Shaping a nanobody against a PsiF repeat-containing protein

A binder at this site has to accommodate oily and charged groups side by side. The target, a PsiF repeat-containing protein from the Stutzerimonas stutzeri subgroup, presents helices and loops where leucine, alanine and proline lie among acidic side chains and arginines. Covering the oily parts is generally favorable, whereas covering a charge costs energy unless a partner replaces the displaced water. All structures and effects on binding here are a prediction model's presumably reasonable guesses, not measurements.

Target sequence: MKQGLLATVLLAVLATQAQAGFQKDREAFDRRQAELDQRCESAREAKLAPLREAAFQDCMRTTRNSRAETECRRKTAGENGNRAGGAPRFYDLPACVEAFEHKRQRP

Starting nanobody sequence: QLQLVESGGGLVQAGGSMRLSCAASGFTDGFFVGWHRQAPGKQRELVAKILFLYISYDDSVKGRFTISRDNTKNTVYLQMNSLKVEDTAVYYCAADDPLDKDGPDYWGQGTQVTVSS

In silico complex, binder last:
Amino acid sequence: MKQGLLATVLLAVLATQAQAGFQKDREAFDRRQAELDQRCESAREAKLAPLREAAFQDCMRTTRNSRAETECRRKTAGENGNRAGGAPRFYDLPACVEAFEHKRQRP
Amino acid sequence: QLQLVESGGGLVQAGGSMRLSCAASGFTDGFFVGWHRQAPGKQRELVAKILFLYISYDDSVKGRFTISRDNTKNTVYLQMNSLKVEDTAVYYCAADDPLDKDGPDYWGQGTQVTVSS
């Protein structure tokens, strides 16, 4: 009875430590993934922001009313690389490839 | 090197429809891609252009012309409905880097559209 109880407690402690180690590794992986995802999105935004602004300026050139700024901001806010009939642009940047490769390695 | 090749022009009666195609051989992502036209004795003028989801039309064609893009074929289309004699022109496909303020960087050779009454 005492040896059986000690063996059960030892097995439970070992299982708890293994579970904590796995969760700690997963949390570290997820934290690194979040960092890489943010670098990818920042790199994409550096490409997209000037294009979105160019579309906004084009809209302002052709919209002649007192609501033009509000309307043109709304019309161009969704310029994030999405395309009809295709994958979104600028996921081929080095920062995004790194984020994707890391994601494929999830334990 | 980006090359643009137009097709689909020809003769059509007023009130008719026609679709122009612009096939691109190279990257057009991040460019305004669209159509300009030049009538005899007039300057070349913008008709329509597209960047991702943003579309811009000249006022004279709104409601009659529709620009669209098929990214799987790297092709931009101009559907022209309710055609008028005043739409007669050479239509040019153009790609314009919006970060360059010098206007379109690439041009096709043009396709004639003739609208008869």
């Amino acid at each position: 009875m005492k040896q059986g109880l000690l063996a059960t407690v030892l097995l439970a402690v070992l299982a708890t430590q293994a579970q904590a180690g796995f969760q700690k590794d997963r949390e570290a992986f997820d934290r690194r993934q979040a960092e890489l995802d943010q670098r990818c999105e920042s790199a994409r935004e550096a490409k997209l922001a000037p294009l979105r602004e160019a579309a906004f300026q084009d809209c302002m050139r052709t919209t002649r009313n007192s609501r033009a700024e509000t309307e043109c901001r709304r019309k161009t806010a969704g310029e994030n690389g999405n395309r009809a009939g295709g994958a979104p642009r600028f996921y081929d940047l080095p920062a995004c490839v790194e984020a994707f490769e890391h994601k494929r390695q999830r334990p | 090197q980006l090359q643009l090749v137009e097709s689909g022009g020809g003769l059509v009666q007023a009130g008719g429809s026609m679709r122009l195609s612009c096939a691109a051989s190279g990257f057009t992502d991040g460019f305004f891609v669209g159509w300009h036209r030049q009538a005899p004795g007039k300057q070349r003028e913008l008709v329509a252009k597209i960047l991702f989801l943003y579309i811009s039309y000249d006022d004279s064609v709104k409601g009659r012309f529709t620009i669209s893009r098929d990214n799987t074929k790297n092709t931009v289309y101009l559907q022209m409905n309710s055609l008028k004699v005043e739409d007669t022109a050479v239509y040019y496909c153009a790609a314009d880097d919006p970060l360059d303020k010098d206007g379109p960087d690439y041009w096709g050779q043009g396709t004639q559209v003739t609208v008869s009454s």

Residues are numbered sequentially along each chain, not by an antibody scheme. In the starting model, the binder's CDR2 loop placed Y54 against the target's helices and F52 against its loops and nearby L51. Binder K49 paired with target D58, and binder D29, in CDR1, with target R83 and R89. CDR3 covered target P50 and L51. Each round applied swaps to the running best, initially this design.

Round 1 tried F32L/P98L, and the predicted effect was strongly negative. Binder F32 in CDR1 had rested against target D58, and binder P98 in CDR3 against target L51 and A54. The variant could not be placed reliably. Leucine offers neither a flat ring nor proline's backbone restraint, and either loss may have mattered.

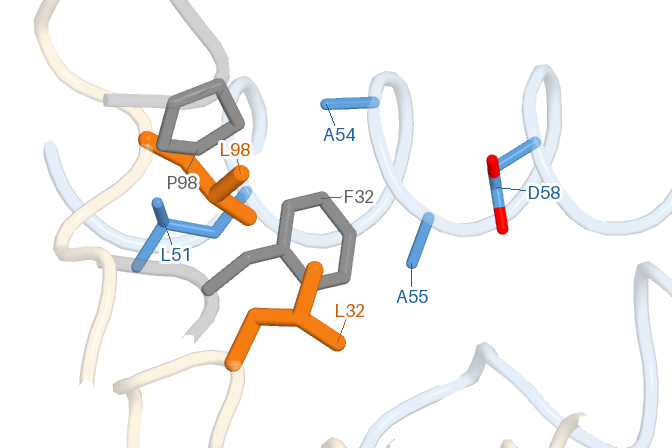
F32L/P98L near target L51, A54, A55 and D58, with old side chains gray, new ones orange and target residues blue. Only one of the repeated predictions is pictured each time, with dashes for its possible hydrogen bonds; the text counts only contacts that most of the models share.

In round 2, F52H/S56E was predicted to diminish binding greatly. Binder F52 had nestled among target L51, G81, R83, R89 and F90, while binder S56 hydrogen-bonded to target D58. No dependable pose emerged, but histidine is more polar than phenylalanine, and glutamate would probably bring a repelling charge toward that aspartate.

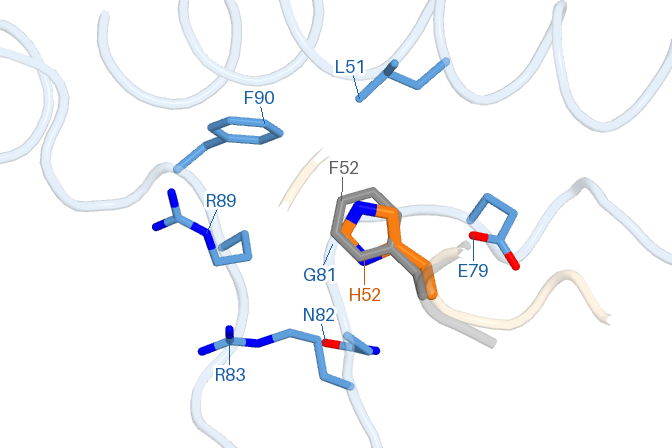
F52H overlaid on the earlier pose, near target L51, G81, R83, R89 and F90.

The round 3 pair, D29W/F52Q, was expected to reduce affinity. Binder W29 lay against target R89 and F90 but gave up the salt bridges to target R83 and R89. Binder Q52 kept touching target G81 and made a backbone hydrogen bond to target E79, while losing the rest of the ring's packing. The new contacts apparently did not repay these losses.

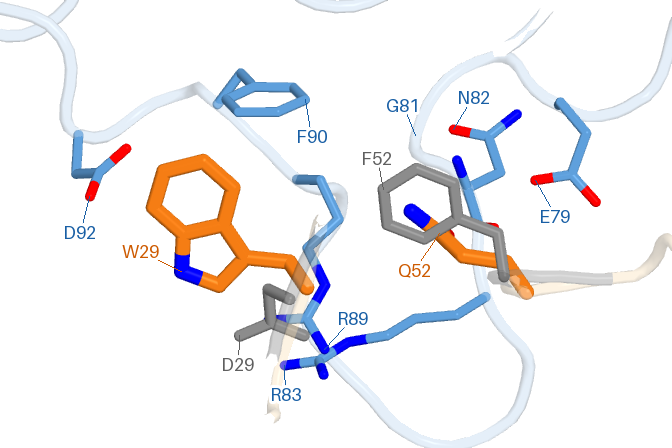
D29W/F52Q with target E79, G81, R83, R89 and F90.

Round 4 introduced F52S/Y54K, which was predicted to be very harmful. Binder Y54 had packed against target A55, D58, C59, K75, T76 and E79, with hydrogen bonds to the D58 side chain and C59 backbone. The variant had no trustworthy placement. Removing both aromatic rings plausibly stripped CDR2 of much of its packing surface.

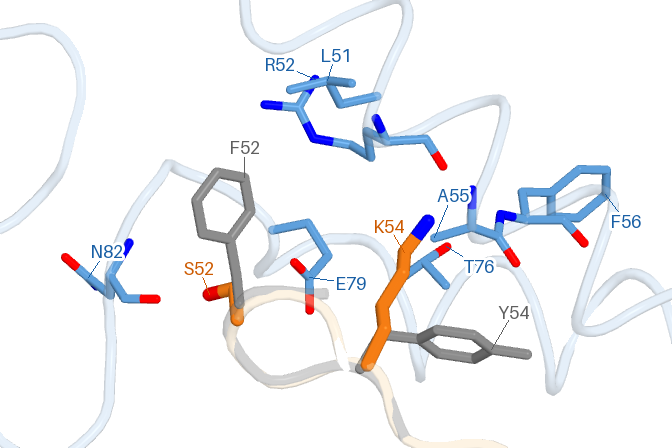
F52S/Y54K on the earlier pose, beside target L51, A55, T76, E79 and N82.

With G30M/L53V in round 5, the nanobody was expected to be a much weaker binder. Binder G30 had only grazed target L51, while binder L53 touched target N82 and R83 and made a backbone hydrogen bond to target E79. Without a reliable pose the cause remained open: methionine might crowd CDR1, or valine might be too short for the old packing.

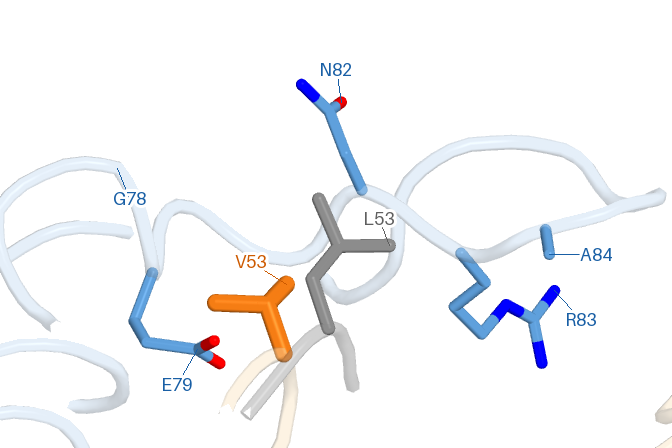
L53V superimposed on the earlier pose, with target E79, N82 and R83.

Round 6 combined D29L/Y54R, with a large negative predicted effect. The model found no convincing arrangement. Leucine cannot reproduce the salt bridges from binder D29 to target R83 and R89. Arginine might seem suited to target D58, but its flexible, charged side chain is probably a poor substitute for the packed ring of binder Y54.

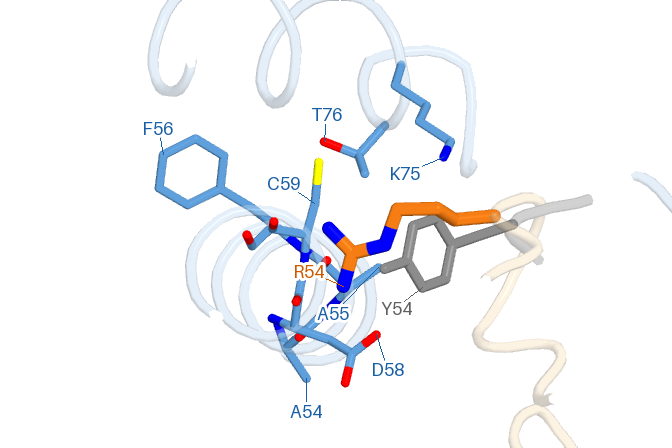
Y54R on the earlier pose, among target A55, D58, C59, K75 and T76.

In round 7, the CDR1 swaps F27Q/G30T were predicted to boost binding. Binder T30 packed against target L51, which glycine had scarcely reached. Binder position 27 stayed peripheral, brushing target R83 instead of R89. Elsewhere, binder F32, K49 and T72 gained packing against target A54, D58 and G85 respectively, while binder L51 eased away from target L51 and binder F52 from target F90. The interface may have settled into a better fit, though neither swap could be credited alone. Both were carried forward in the new running best.

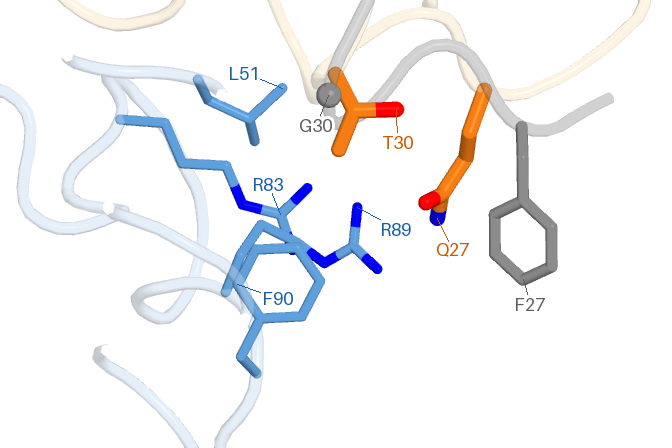
F27Q/G30T beside target L51, R83, R89 and F90.

Round 8 brought L53T/L99G and was predicted to be harmful. Binder T53 kept the backbone hydrogen bond to target E79 and added one through its hydroxyl, but no longer packed against target N82. In CDR3, binder G99 lost leucine's hold on target P50 and L51. Uncovering that oily patch was a plausible cost.

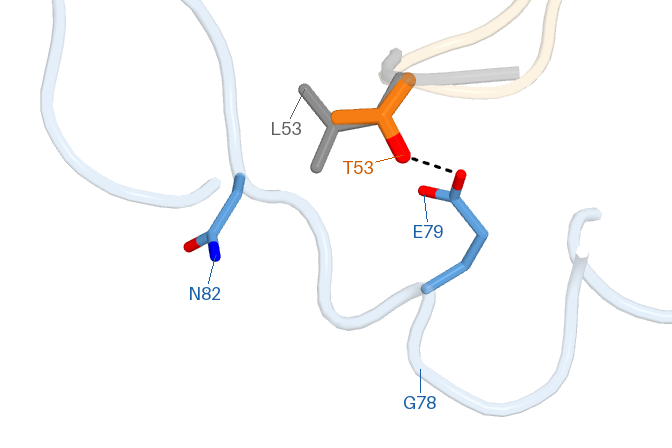
L53T with target G78, E79 and N82.

For Y54V/S56T in round 9, affinity was expected to fall sharply. Binder V54 reached only target A55 and C59, without tyrosine's hydrogen bonds or wider packing. Binder T56 hydrogen-bonded to target D58 and packed against target T62, both of which serine only skimmed in the running best. That gain seemed too small to offset shrinking its neighbor.

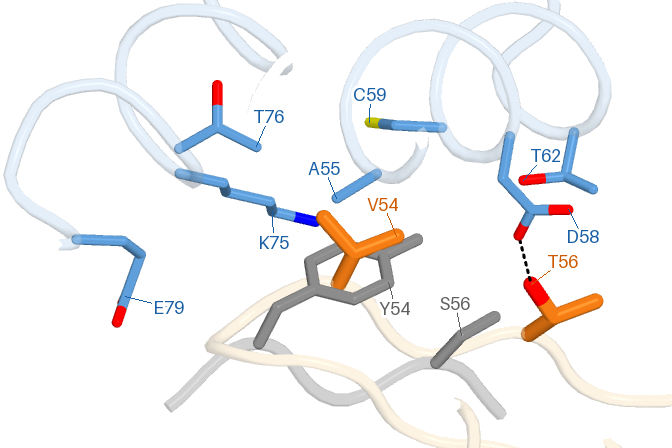
Y54V/S56T among target A55, D58, C59, T62, T76 and E79.

Round 10 tested L51K/Y54K, which was predicted to diminish binding severely. Binder L51 had made only glancing contact with target L51, A55 and E79, next to the closely packed binder Y54. No credible pose was obtained. Lysines may be costly to bury here even with acids nearby, since a salt bridge needs suitable geometry as well as opposite charges.

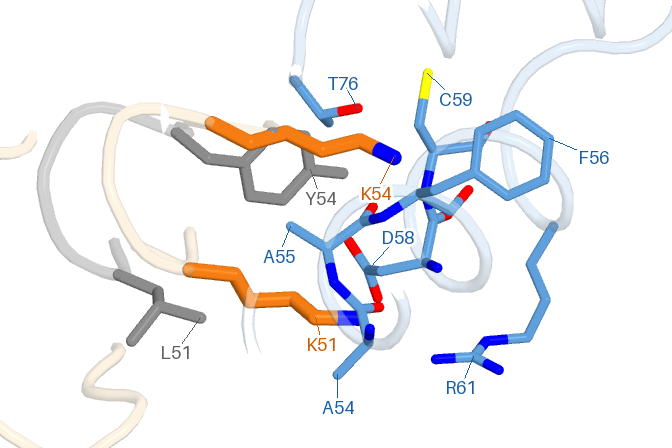
L51K/Y54K laid over the earlier pose, near target A55, D58, C59, R61 and T76.

Round 11 applied D29L/Y54R to the updated running best, and the pair was again predicted to be very harmful. As in round 6, the binder could not be positioned with confidence. Its Q27 and T30 evidently did not compensate for removing both the acid facing target R83 and R89 and the ring facing the helices.

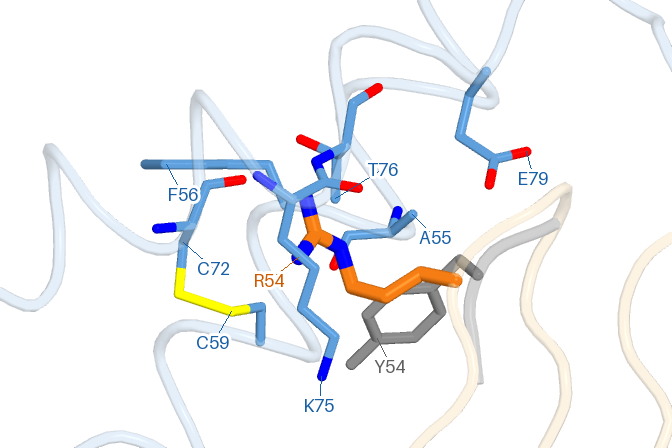
Y54R on the earlier pose, with target A55, C59, K75, T76 and E79.

K49H/Y54H, in round 12, was expected to make a far weaker binder. Binder K49 had formed a salt bridge with target D58, although it also lay near the like charge of target R61. Histidine is shorter and mostly neutral, so it would probably forfeit that bridge, and at binder position 54 it lacks tyrosine's reach. There was no reliable pose to check either idea.

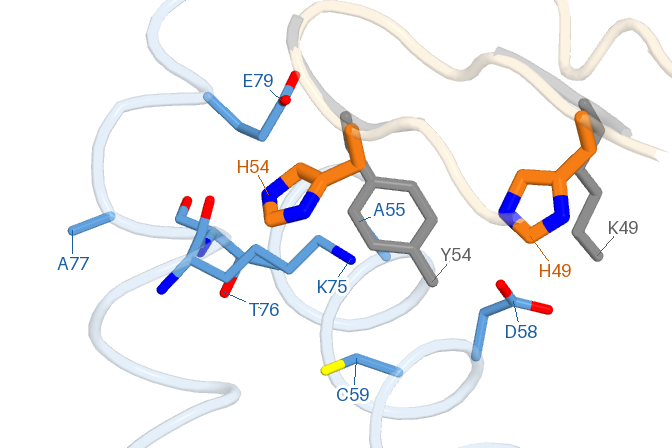
K49H/Y54H overlaid on the earlier pose, near target A55, D58, C59, T76 and E79.

In round 13, the predicted effect of D29W/F52N was strongly negative. As in round 3, the binder lost the acid paired with target R83 and R89, along with the ring lying on target L51, G81 and R89. This time no convincing complex resulted. Asparagine may fill the space less well than glutamine, but the parent designs also differed.

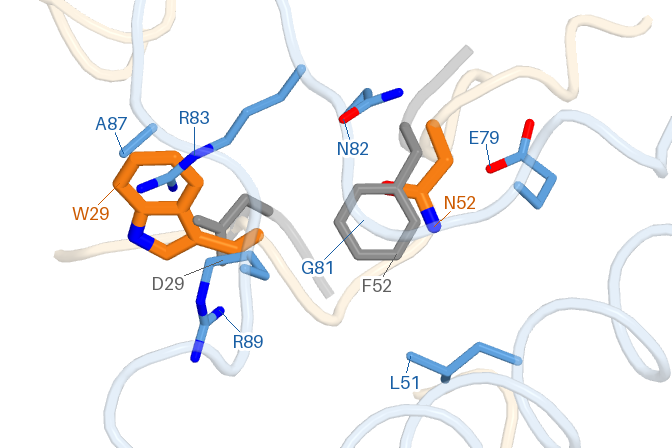
D29W/F52N on the earlier pose, beside target L51, E79, G81, R83 and R89.

Round 14 made the CDR2 swaps L53T/S56N, which were expected to enhance affinity. Binder N56 hydrogen-bonded to target D58 and T62, where the shorter serine had hardly made contact. An amide can both donate and accept hydrogen bonds, which suits an acid beside a hydroxyl. Binder T53 added a side-chain hydrogen bond to target E79 and stayed against target N82. Binder T30 shifted from target L51 to F90, and binder Y54 lost its backbone bond to target E79.

This variant became the running best. L53T had also appeared in round 8, on the same parent, so the contrast suggests that its partner swap mattered: N56 helped, G99 hurt, or both. The value of T53 alone remained unknown.

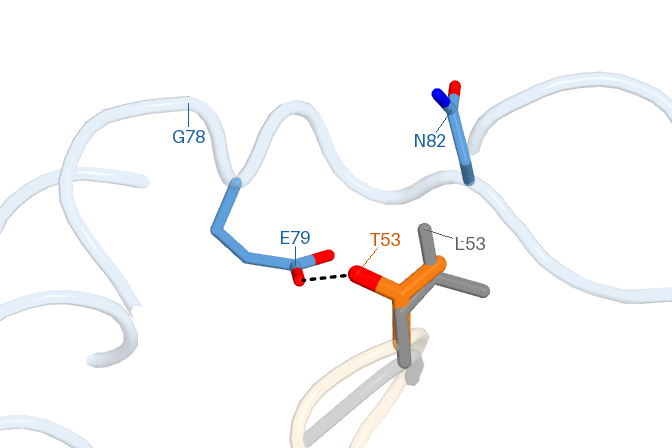
L53T beside target G78, E79 and N82.

Round 15 tried Y54H/N56S and was predicted to reduce affinity greatly. It removed the binder amide bonded to target D58 and T62, together with the tyrosine bonded to target D58 and C59. The variant's placement was uncertain, but both swaps plausibly loosened the grip on the same stretch of helix.

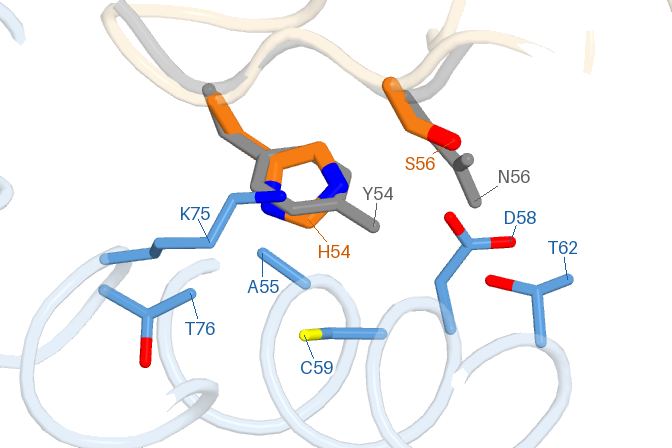
Y54H/N56S superimposed on the earlier pose, with target A55, D58, C59 and T62.

In round 16, K49Q/T53N was predicted to be highly harmful. The nanobody adopted a different pose. Binder Q49 touched target P88 instead of pairing with target D58, and binder N53 hydrogen-bonded to target D37 instead of E79. These contacts belonged to another arrangement altogether, suggesting that the original had lost important polar support.

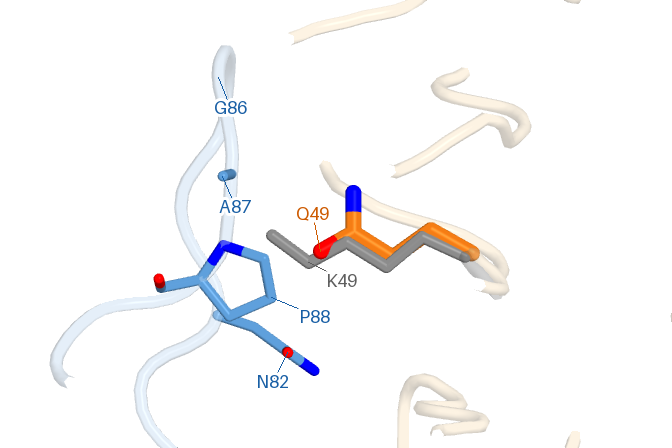
K49Q with the old binder laid onto the new pose, near target N82, G86, A87 and P88.

Round 17 introduced D29L/N56T, expected to give a much weaker binder. Binder L29 still leaned on target R89 but had no salt bridge to it or to target R83. Binder T56 only brushed target D58 and T62, and binder F32 and K49 lost some packing along that helix. Even with binder Y54 intact, nonpolar contact apparently could not replace the lost charge pairing and hydrogen bonds.

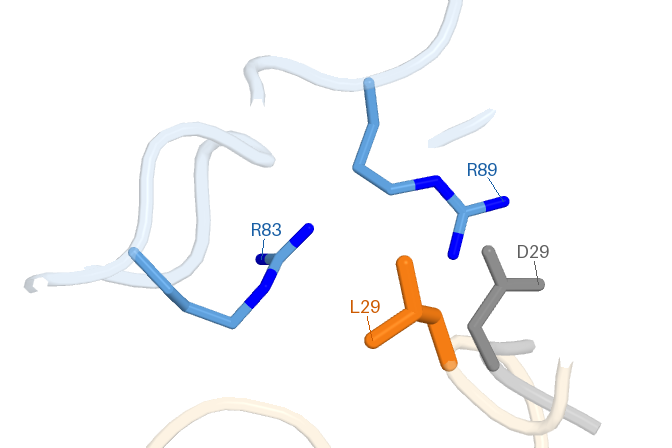
D29L with target R83 and R89.

The overall best was the round 14 design, carrying F27Q/G30T/L53T/S56N. It was expected to be a much stronger binder than the starting nanobody, although its interface was modelled with only moderate confidence.

Final sequence: QLQLVESGGGLVQAGGSMRLSCAASGQTDTFFVGWHRQAPGKQRELVAKILFTYINYDDSVKGRFTISRDNTKNTVYLQMNSLKVEDTAVYYCAADDPLDKDGPDYWGQGTQVTVSS

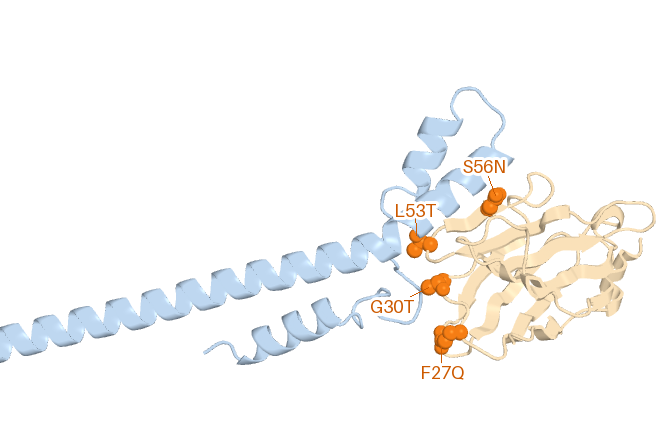
The whole final complex, with the target pale blue, the binder pale orange and the side chains changed by F27Q/G30T/L53T/S56N as orange spheres.

For this target, the predictions favor an interface carried by CDR2, with aromatic packing surrounded by matched polar groups. On the binder, that means tyrosine at 54 to lie against the helices and bond to target D58 and C59, and phenylalanine at 52 between target L51 and the loops. Around them, they favor binder K49 opposite target D58, binder N56 spanning target D58 and T62, and binder D29 opposite target R83 and R89. Threonines fit at binder positions 30 and 53, while binder F32, P98 and L99 supply nonpolar cover along the helix.

Because swaps came in pairs, these preferences are inferences about individual positions. The predictions argue against replacing the central rings with smaller or charged side chains, removing the salt-bridging charges, placing an acid beside target D58, or uncovering target P50 and L51.